User: The target is the toxin YoeB from the Parcubacteria group.

Target sequence: MPRINKSSTTPRFEKSFRNLSGEIRKSAEKKIVLFESEFLHPSLKTHKLKGPLSNFWAFSITKSYRVLFRFLKSNEVIYYDIDTHDIYKK

Starting minibinder: MLRRLLRRVRDEVRAATGAPLPGVDEKIAEADSLSELFETGVELLIYANRRLARGMEESTDPEERAAYRRAYRVVKGLGKEVVAEYDREAAALQ

Backbone model:
Amino acid sequence: MPRINKSSTTPRFEKSFRNLSGEIRKSAEKKIVLFESEFLHPSLKTHKLKGPLSNFWAFSITKSYRVLFRFLKSNEVIYYDIDTHDIYKK
Amino acid sequence: MLRRLLRRVRDEVRAATGAPLPGVDEKIAEADSLSELFETGVELLIYANRRLARGMEESTDPEERAAYRRAYRVVKGLGKEVVAEYDREAAALQ
């Protein structure tokens, strides 16, 4: 039930991932592995977004960073971005 | 059409924020594939979400804050349409 068996990325996700610090990138790698094996794991705080991105979902990789994604099918996702909660103050 | 929806999102964001959104007109007009067009749409929705939320939180003028809230609602609806239209057009290509 909670397993992702196919995932893909977008150019925006790839660029954001490359720009992460080494520490944050290691956390992202670890959390994506966890997400794909158990996407409802409590530490991920997987949730559907509100507002303009209301058809999109997010999960946390650190306290500050999250992954933006969309379900293509029940067990297939596409990753769109990695960003911070603080960005709309900047 | 997805392109028309993206132009509506662009226009709403410009009207609400005054942001120039450099390069967005060309990206919408010149996209070579449905996927490329949708990626532009997602970028615009990400920007809209951040910028309109900032306007709602930071504005001290009640009328300005209300205008941001109205734009946020409009773009929320358009965002749903963008995704639905992309899904419909992508399915038609299968």

All structures and changes in binding here are computed predictions, unconfirmed by measurement.

What do the binder substitutions F38I and R50Y, both in helix 3, do as a first step?

Model: They are predicted to destabilize the complex greatly, so the starting design remains the running best. Binder F38 lies against target R70 and Y80, while binder R50 touches target I87 and forms salt bridges with D81 and D83, despite the like charge of nearby target R12. The variant cannot be placed reliably. Losing the aromatic ring, the positive charge or both may be responsible.

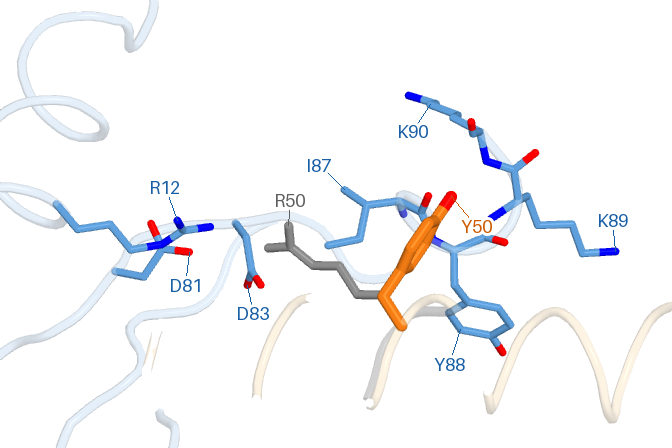
R50Y overlaid on the earlier pose near target R12, D81, D83 and I87, with the old side chain gray, the new one orange and target residues blue. In every panel, a dashed line is a polar contact in that particular model; only those that persist from model to model count as bonds in the text.

User: What about V24F in helix 2 with K76D in helix 4?

Model: Predicted affinity increases, and this becomes the running best. Binder position 24 has no lasting target contact with either side chain, and position 76 rests against target G51 before and after its charge reverses. These contacts do not explain the gain or show which substitution supplies it.

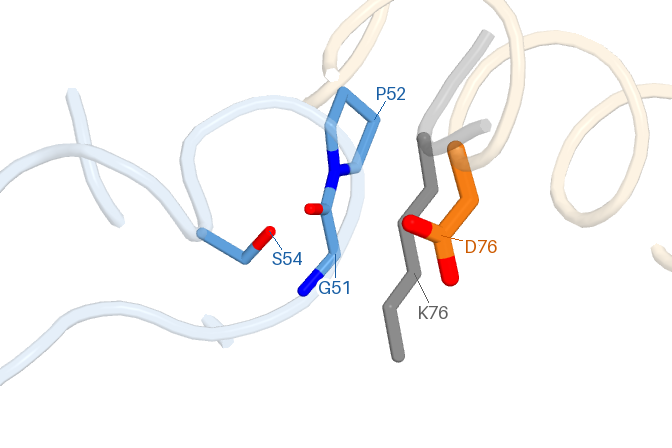
K76D beside target G51, P52 and S54.

User: How does I46S in helix 3 fare alongside D76E?

Model: The modelled interaction gets weaker, and neither is kept. Binder I46 meets target L53, L68 and I87, whereas serine only grazes L53. Binder E76 retains the contact with target G51, and binder L45 gains one with target P52. The likeliest cost is that a small polar side chain leaves a hydrophobic patch poorly covered, though the two substitutions are not separated.

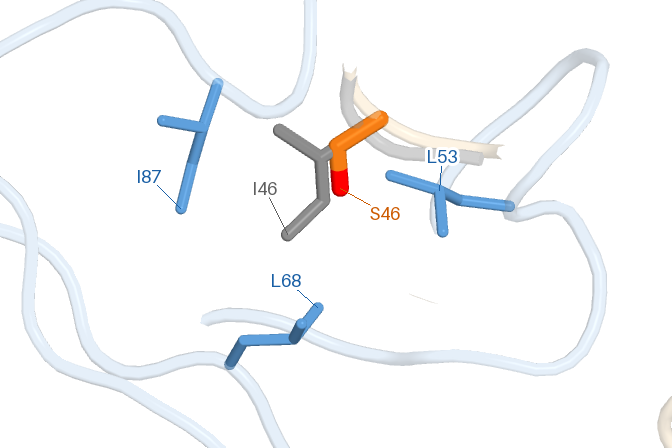
I46S with target L53, L68 and I87.

User: And E43D in helix 3 with D76W?

Model: This variant is predicted to bind much worse and is set aside. In the running best, binder E43 forms a salt bridge with target R12, and binder D76 sits against target G51. No dependable arrangement emerges afterward, so it is unclear whether the shorter acid or the bulky tryptophan matters more.

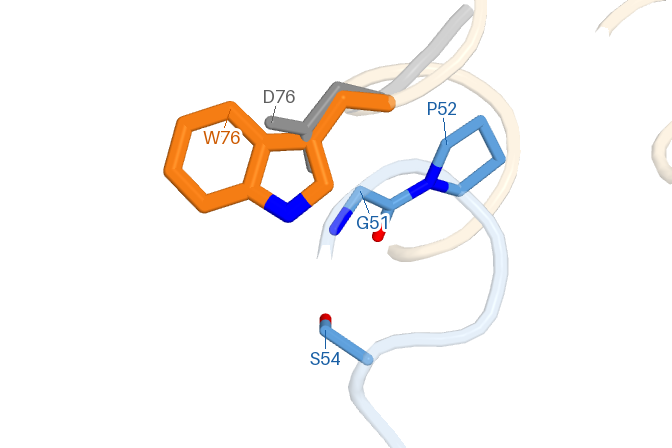
D76W superimposed on the earlier pose, near target G51, P52 and S54.

User: What happens with N49S and A53G, both in helix 3?

Model: Together they are predicted to stabilize the complex greatly, and both join the running best. Binder N49 touches target P52, and serine keeps that contact while adding target I87. Binder position 53 makes no steady contact either way. Nearby, binder L45 now meets target L53, and binder R50 lies against target H85 and hydrogen bonds to it. Smaller residues may let the helix settle more snugly, but the credit belongs to the pair.

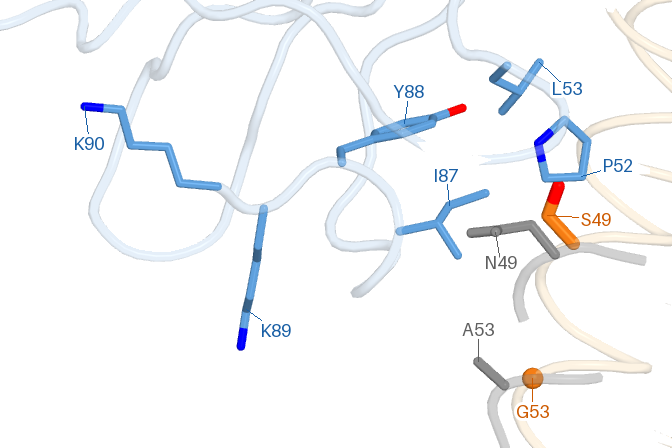
N49S and A53G with target P52, L53, I87 and Y88.

User: Suppose the step is L45E and S49E in helix 3, plus Y86V in helix 4?

Model: Predicted affinity decreases sharply, so the running best stands. Binder L45 and S49 normally cover target L53, P52 and I87, while binder Y86 only brushes target R70. The variant has no trustworthy placement. Pressing carboxylates against nonpolar side chains would strip them of water without offering a charged partner, a plausible reason for the loss.

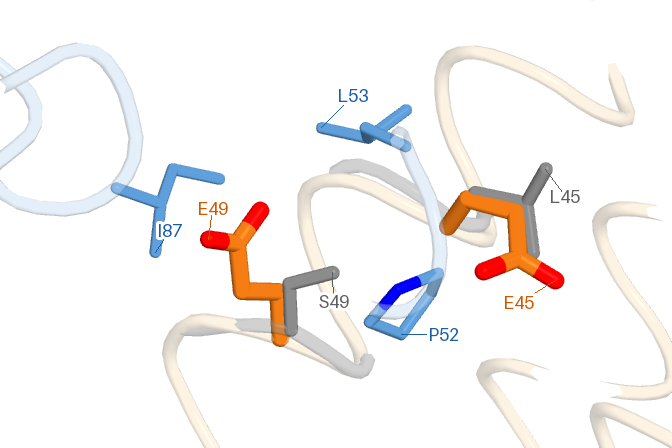
S49E and L45E laid over the earlier pose, with target P52, L53 and I87.

User: What comes of R50Q with Y72L in helix 4?

Model: The result is expected to be a far weaker binder and is dropped. Binder R50 had engaged target H85 and I87, and the ring of binder Y72 had covered target G51 and P52. The new contacts are too uncertain to read. Glutamine lacks arginine's reach and charge, and leucine lacks the flat face that suits glycine and proline, so either could contribute.

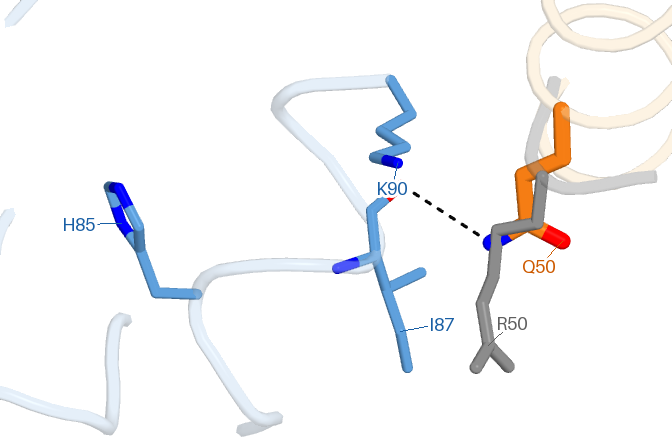
R50Q near target H85, I87 and K90.

User: How about I46V with S49N, which restores the original asparagine?

Model: The pair is predicted to bind worse, so I46 and S49 stay. Binder I46 reaches target R12, L53 and L68, while the shorter valine meets L53 and I87. Binder N49 keeps target P52 but loses I87. The contacts of binder L45 with target L53 and binder R50 with target H85 also vanish. Since binder G53 is still present, this hints that serine supports those contacts, although the valine clouds the comparison.

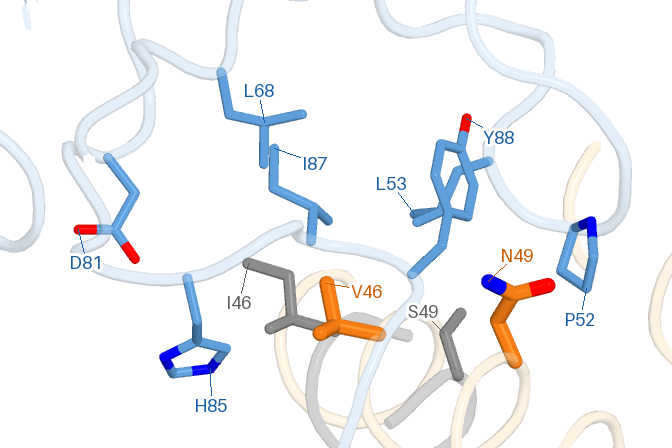
I46V and S49N among target P52, L53, L68, H85 and I87.

User: What do E39Q and V42I in helix 3 do together with Y86K?

Model: The modelled interaction gets much weaker, and none is carried forward. Previously binder V42 nestled against target F56 and Y80, with binder E39 skimming target T10, P11 and R12, and binder Y86 skimming target R70. The binder now docks differently: its Q39 touches target K48 and hydrogen bonds to W57, its I42 meets target F39 and W57, and its K86 grazes target K73 and S74. These contacts reflect the move and do not reveal its cause.

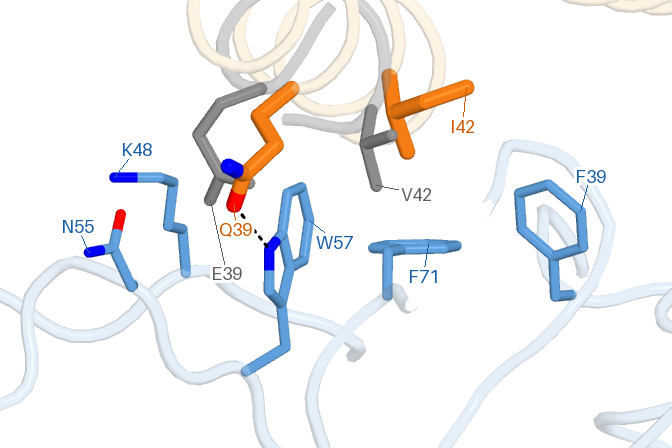
V42I and E39Q near target F39, K48 and W57, with the earlier binder overlaid on the variant's pose.

User: And S49Y with D76T?

Model: These are predicted to destabilize the complex severely, leaving the running best unchanged. Binder S49 fits against target P52 and I87, and binder D76 against target G51, but the variant finds no convincing position. Tyrosine may be too large here, which would fit serine being the smallest residue tried at 49 and the one in the favored design. The threonine's share is unknown.

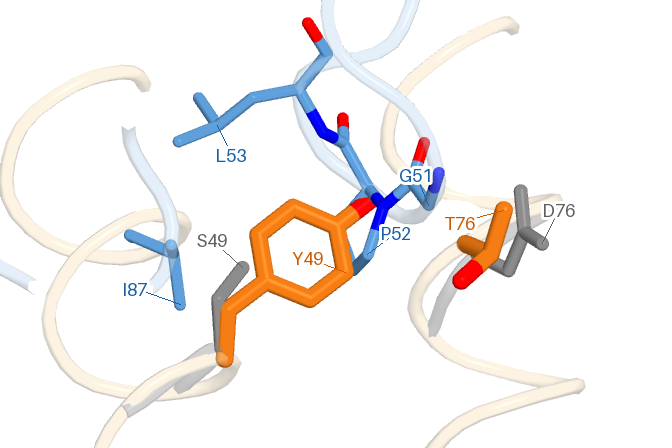
S49Y and D76T placed on the earlier pose beside target G51, P52, L53 and I87.

User: What if V42I is paired with E43D?

Model: Predicted affinity decreases, and the pair is discarded. Binder position 42 keeps target F56 but loses Y80, suggesting that the extra carbon fits less well against these rings. Binder D43 forms a salt bridge with target R12, which E43 only brushes in the running best. Binder I46 also gains target I87, and binder R50 gains a salt bridge with target D86. Added contacts, even charged ones, need not improve a design.

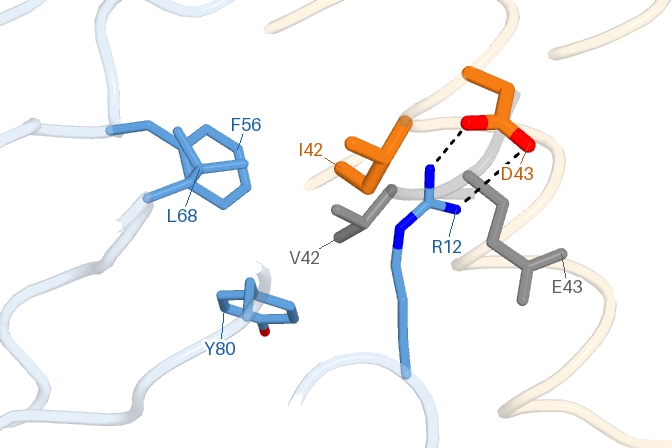
V42I and E43D with target R12, F56, L68 and Y80.

User: How do I46H and Y72R turn out?

Model: The variant is expected to be a much weaker binder and is not retained. It gives up the isoleucine that meets target R12, L53 and L68, along with the tyrosine over target G51 and P52, and its docking is unresolved. A polar ring and a charged chain probably suit these largely nonpolar contacts poorly.

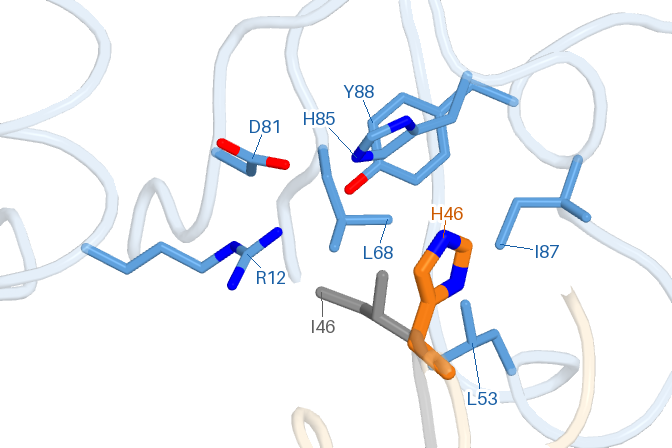
I46H overlaid on the earlier pose, near target R12, L53, L68 and I87.

User: What about E39Q with Y86D?

Model: This design is predicted to bind far worse, so the running best holds. Binder E39 has only glancing contact with target T10, P11 and R12, as does binder Y86 with target R70, yet the variant cannot be positioned with confidence. Such light contacts do not explain so large a loss.

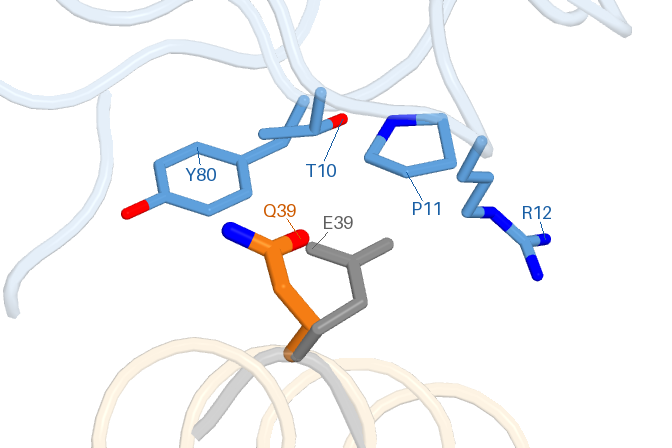
E39Q superimposed on the earlier pose beside target T10, P11, R12 and Y80.

User: What follows from R50L and D76R?

Model: The modelled interaction gets far weaker, and both are left behind. The binder shifts to another pose. Its position 50 trades target H85 and I87 for P42 and K45, while its position 76 leaves target G51 for M1 and a salt bridge with target E38. A leucine side chain cannot make the hydrogen bond to target H85, which may matter, as may the charge reversal.

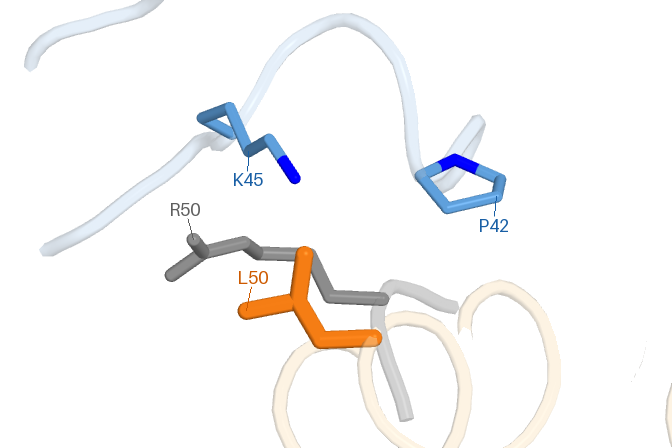
R50L near target P42 and K45, with the earlier binder laid over the variant's pose.

User: And I46M with Y86R?

Model: Predicted affinity decreases steeply, so neither is adopted. The binder relocates, with its M46 against target F39, L40 and T46 instead of R12, L53 and L68. Its R86 lies against target K73 and S74, whereas Y86 had grazed target R70. Methionine is hydrophobic too, so isoleucine's branched shape may count, though the arginine could also drive the change.

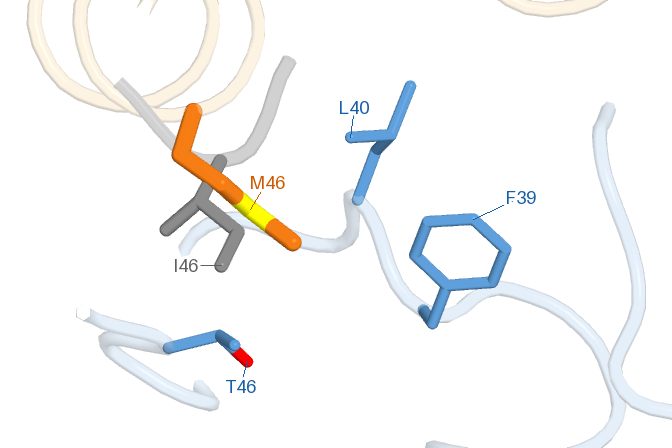
I46M with target F39, L40 and T46, the earlier binder superimposed on the variant's pose.

User: What do A15E in helix 1, S33E in a loop and E57R in helix 3 do?

Model: They are predicted to stabilize the complex, and all three enter the running best. None of these binder positions holds a steady target contact before or after, so the interface offers no direct explanation. Effects on the binder's own fold or on longer-range electrostatics are possible.

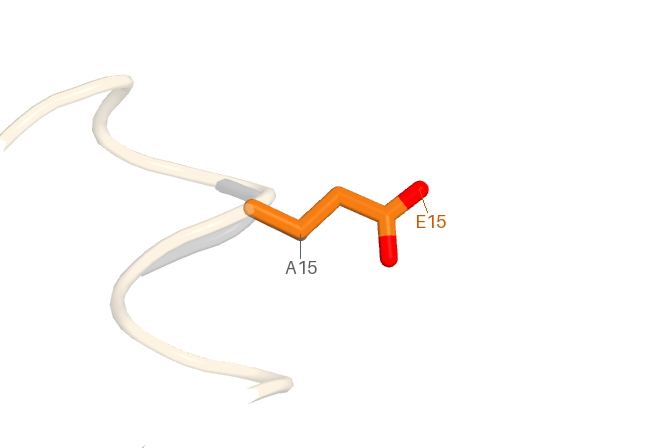
A15E, with no target residue near enough to draw.

User: How does Y72M fare with D76V?

Model: It is expected to be a weaker binder, and Y72 and D76 remain. Both had rested on target G51, with the tyrosine also covering target P52. In the variant's altered pose, binder M72 meets target P42 and binder V76 meets target M1. The earlier pair may help hold helix 4 on the target loop in a way that general hydrophobicity cannot.

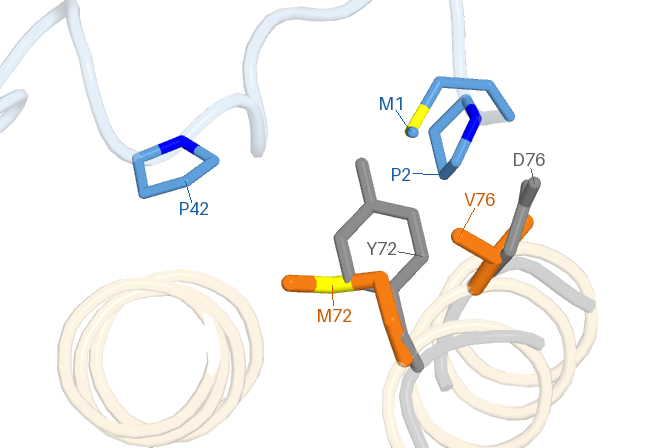
D76V and Y72M near target M1, P2 and P42, with the earlier binder overlaid on the variant's pose.

User: What about F38K with D87E in helix 4?

Model: This step is predicted to destabilize the complex greatly and is rejected. In the running best, binder F38 leans on target Y80, and binder D87 forms a salt bridge with target R70. No reliable pose remains. Glutamate keeps the charge but lengthens the side chain, while lysine removes aromatic packing. The lysine seems the harsher change, though its effect is not isolated.

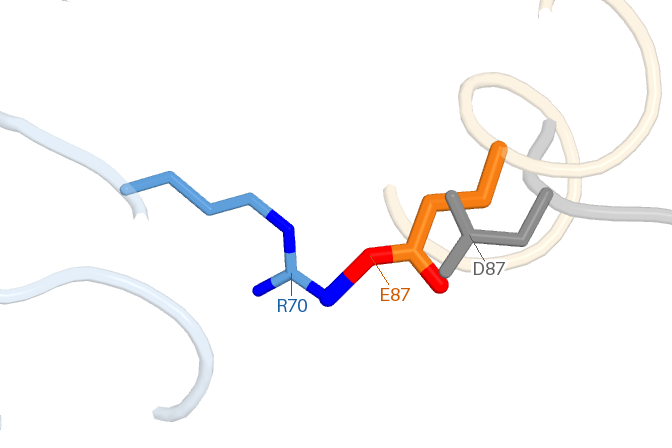
D87E beside target R70.

User: What happens when Y72L is combined with K80L in helix 4?

Model: The variant is predicted to bind worse and is not kept. Binder Y72 had covered target G51 and P52, and binder K80 had hydrogen bonded to target S54. The binder now sits differently, with its L72 lacking a steady partner and its L80 against target M1 and P2. Losing the ring, the hydrogen bond donor or both plausibly loosens its hold on the loop.

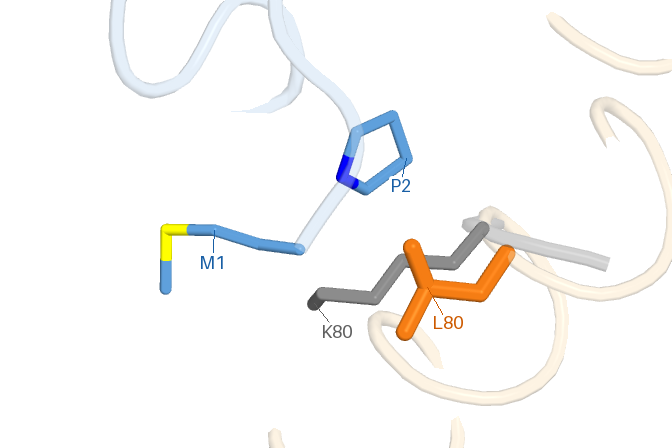
K80L near target M1 and P2, with the earlier binder laid over the variant's pose.

User: Which design comes out best overall?

Model: It carries A15E, V24F, S33E, N49S, A53G, E57R and K76D. It is predicted to bind far better than the starting design, and its interface is modelled with confidence.

Final sequence: MLRRLLRRVRDEVREATGAPLPGFDEKIAEADELSELFETGVELLIYASRRLGRGMRESTDPEERAAYRRAYRVVDGLGKEVVAEYDREAAALQ

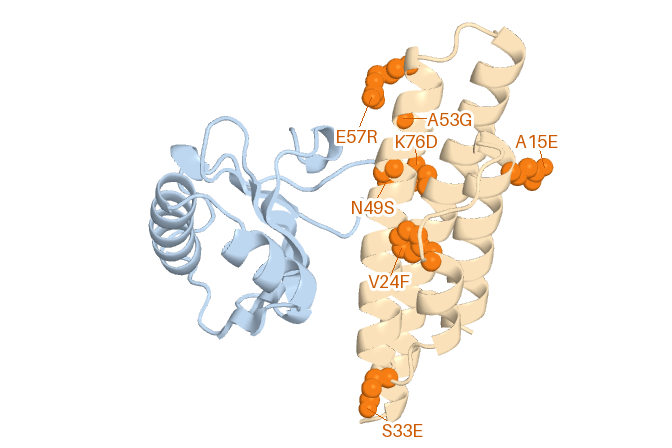
The whole final complex, with the target pale blue, the binder pale orange and side chains that differ from the start as orange spheres.

User: What does this target want from a binder?

Model: The predictions favor a closely fitted nonpolar core with polar contacts around it, carried by binder helices 3 and 4. Every step combines substitutions, so preferences at single positions are inferences.

On helix 3, they favor aromatic F38 against target Y80, compact V42 against target F56 and Y80, nonpolar L45 against target L53, and branched I46 against target R12, L53 and L68. Small residues at binder 49 and 53 are favored together, with the serine meeting target P52 and I87. Binder R50 supplies a long side chain that hydrogen bonds to target H85, and binder E39 touches target P11.

On helix 4, they favor aromatic Y72 over target G51 and P52, with binder V75 and D76 on the same loop and nonpolar binder V83 against target N55, F56 and R70. Binder K80 offers a hydrogen bond to target S54, and acidic binder D87 pairs with target R70.

The predictions disfavor designs that put polar or charged residues in place of the core's hydrophobic ones, enlarge binder position 49, or replace binder R50 or Y72. Even conservative changes at binder 42 and 46 appear only in designs with lower predicted affinity, as do changes to the lightly engaged E39 and Y86. Added charge is better tolerated away from the interface, at binder positions 15, 33 and 57.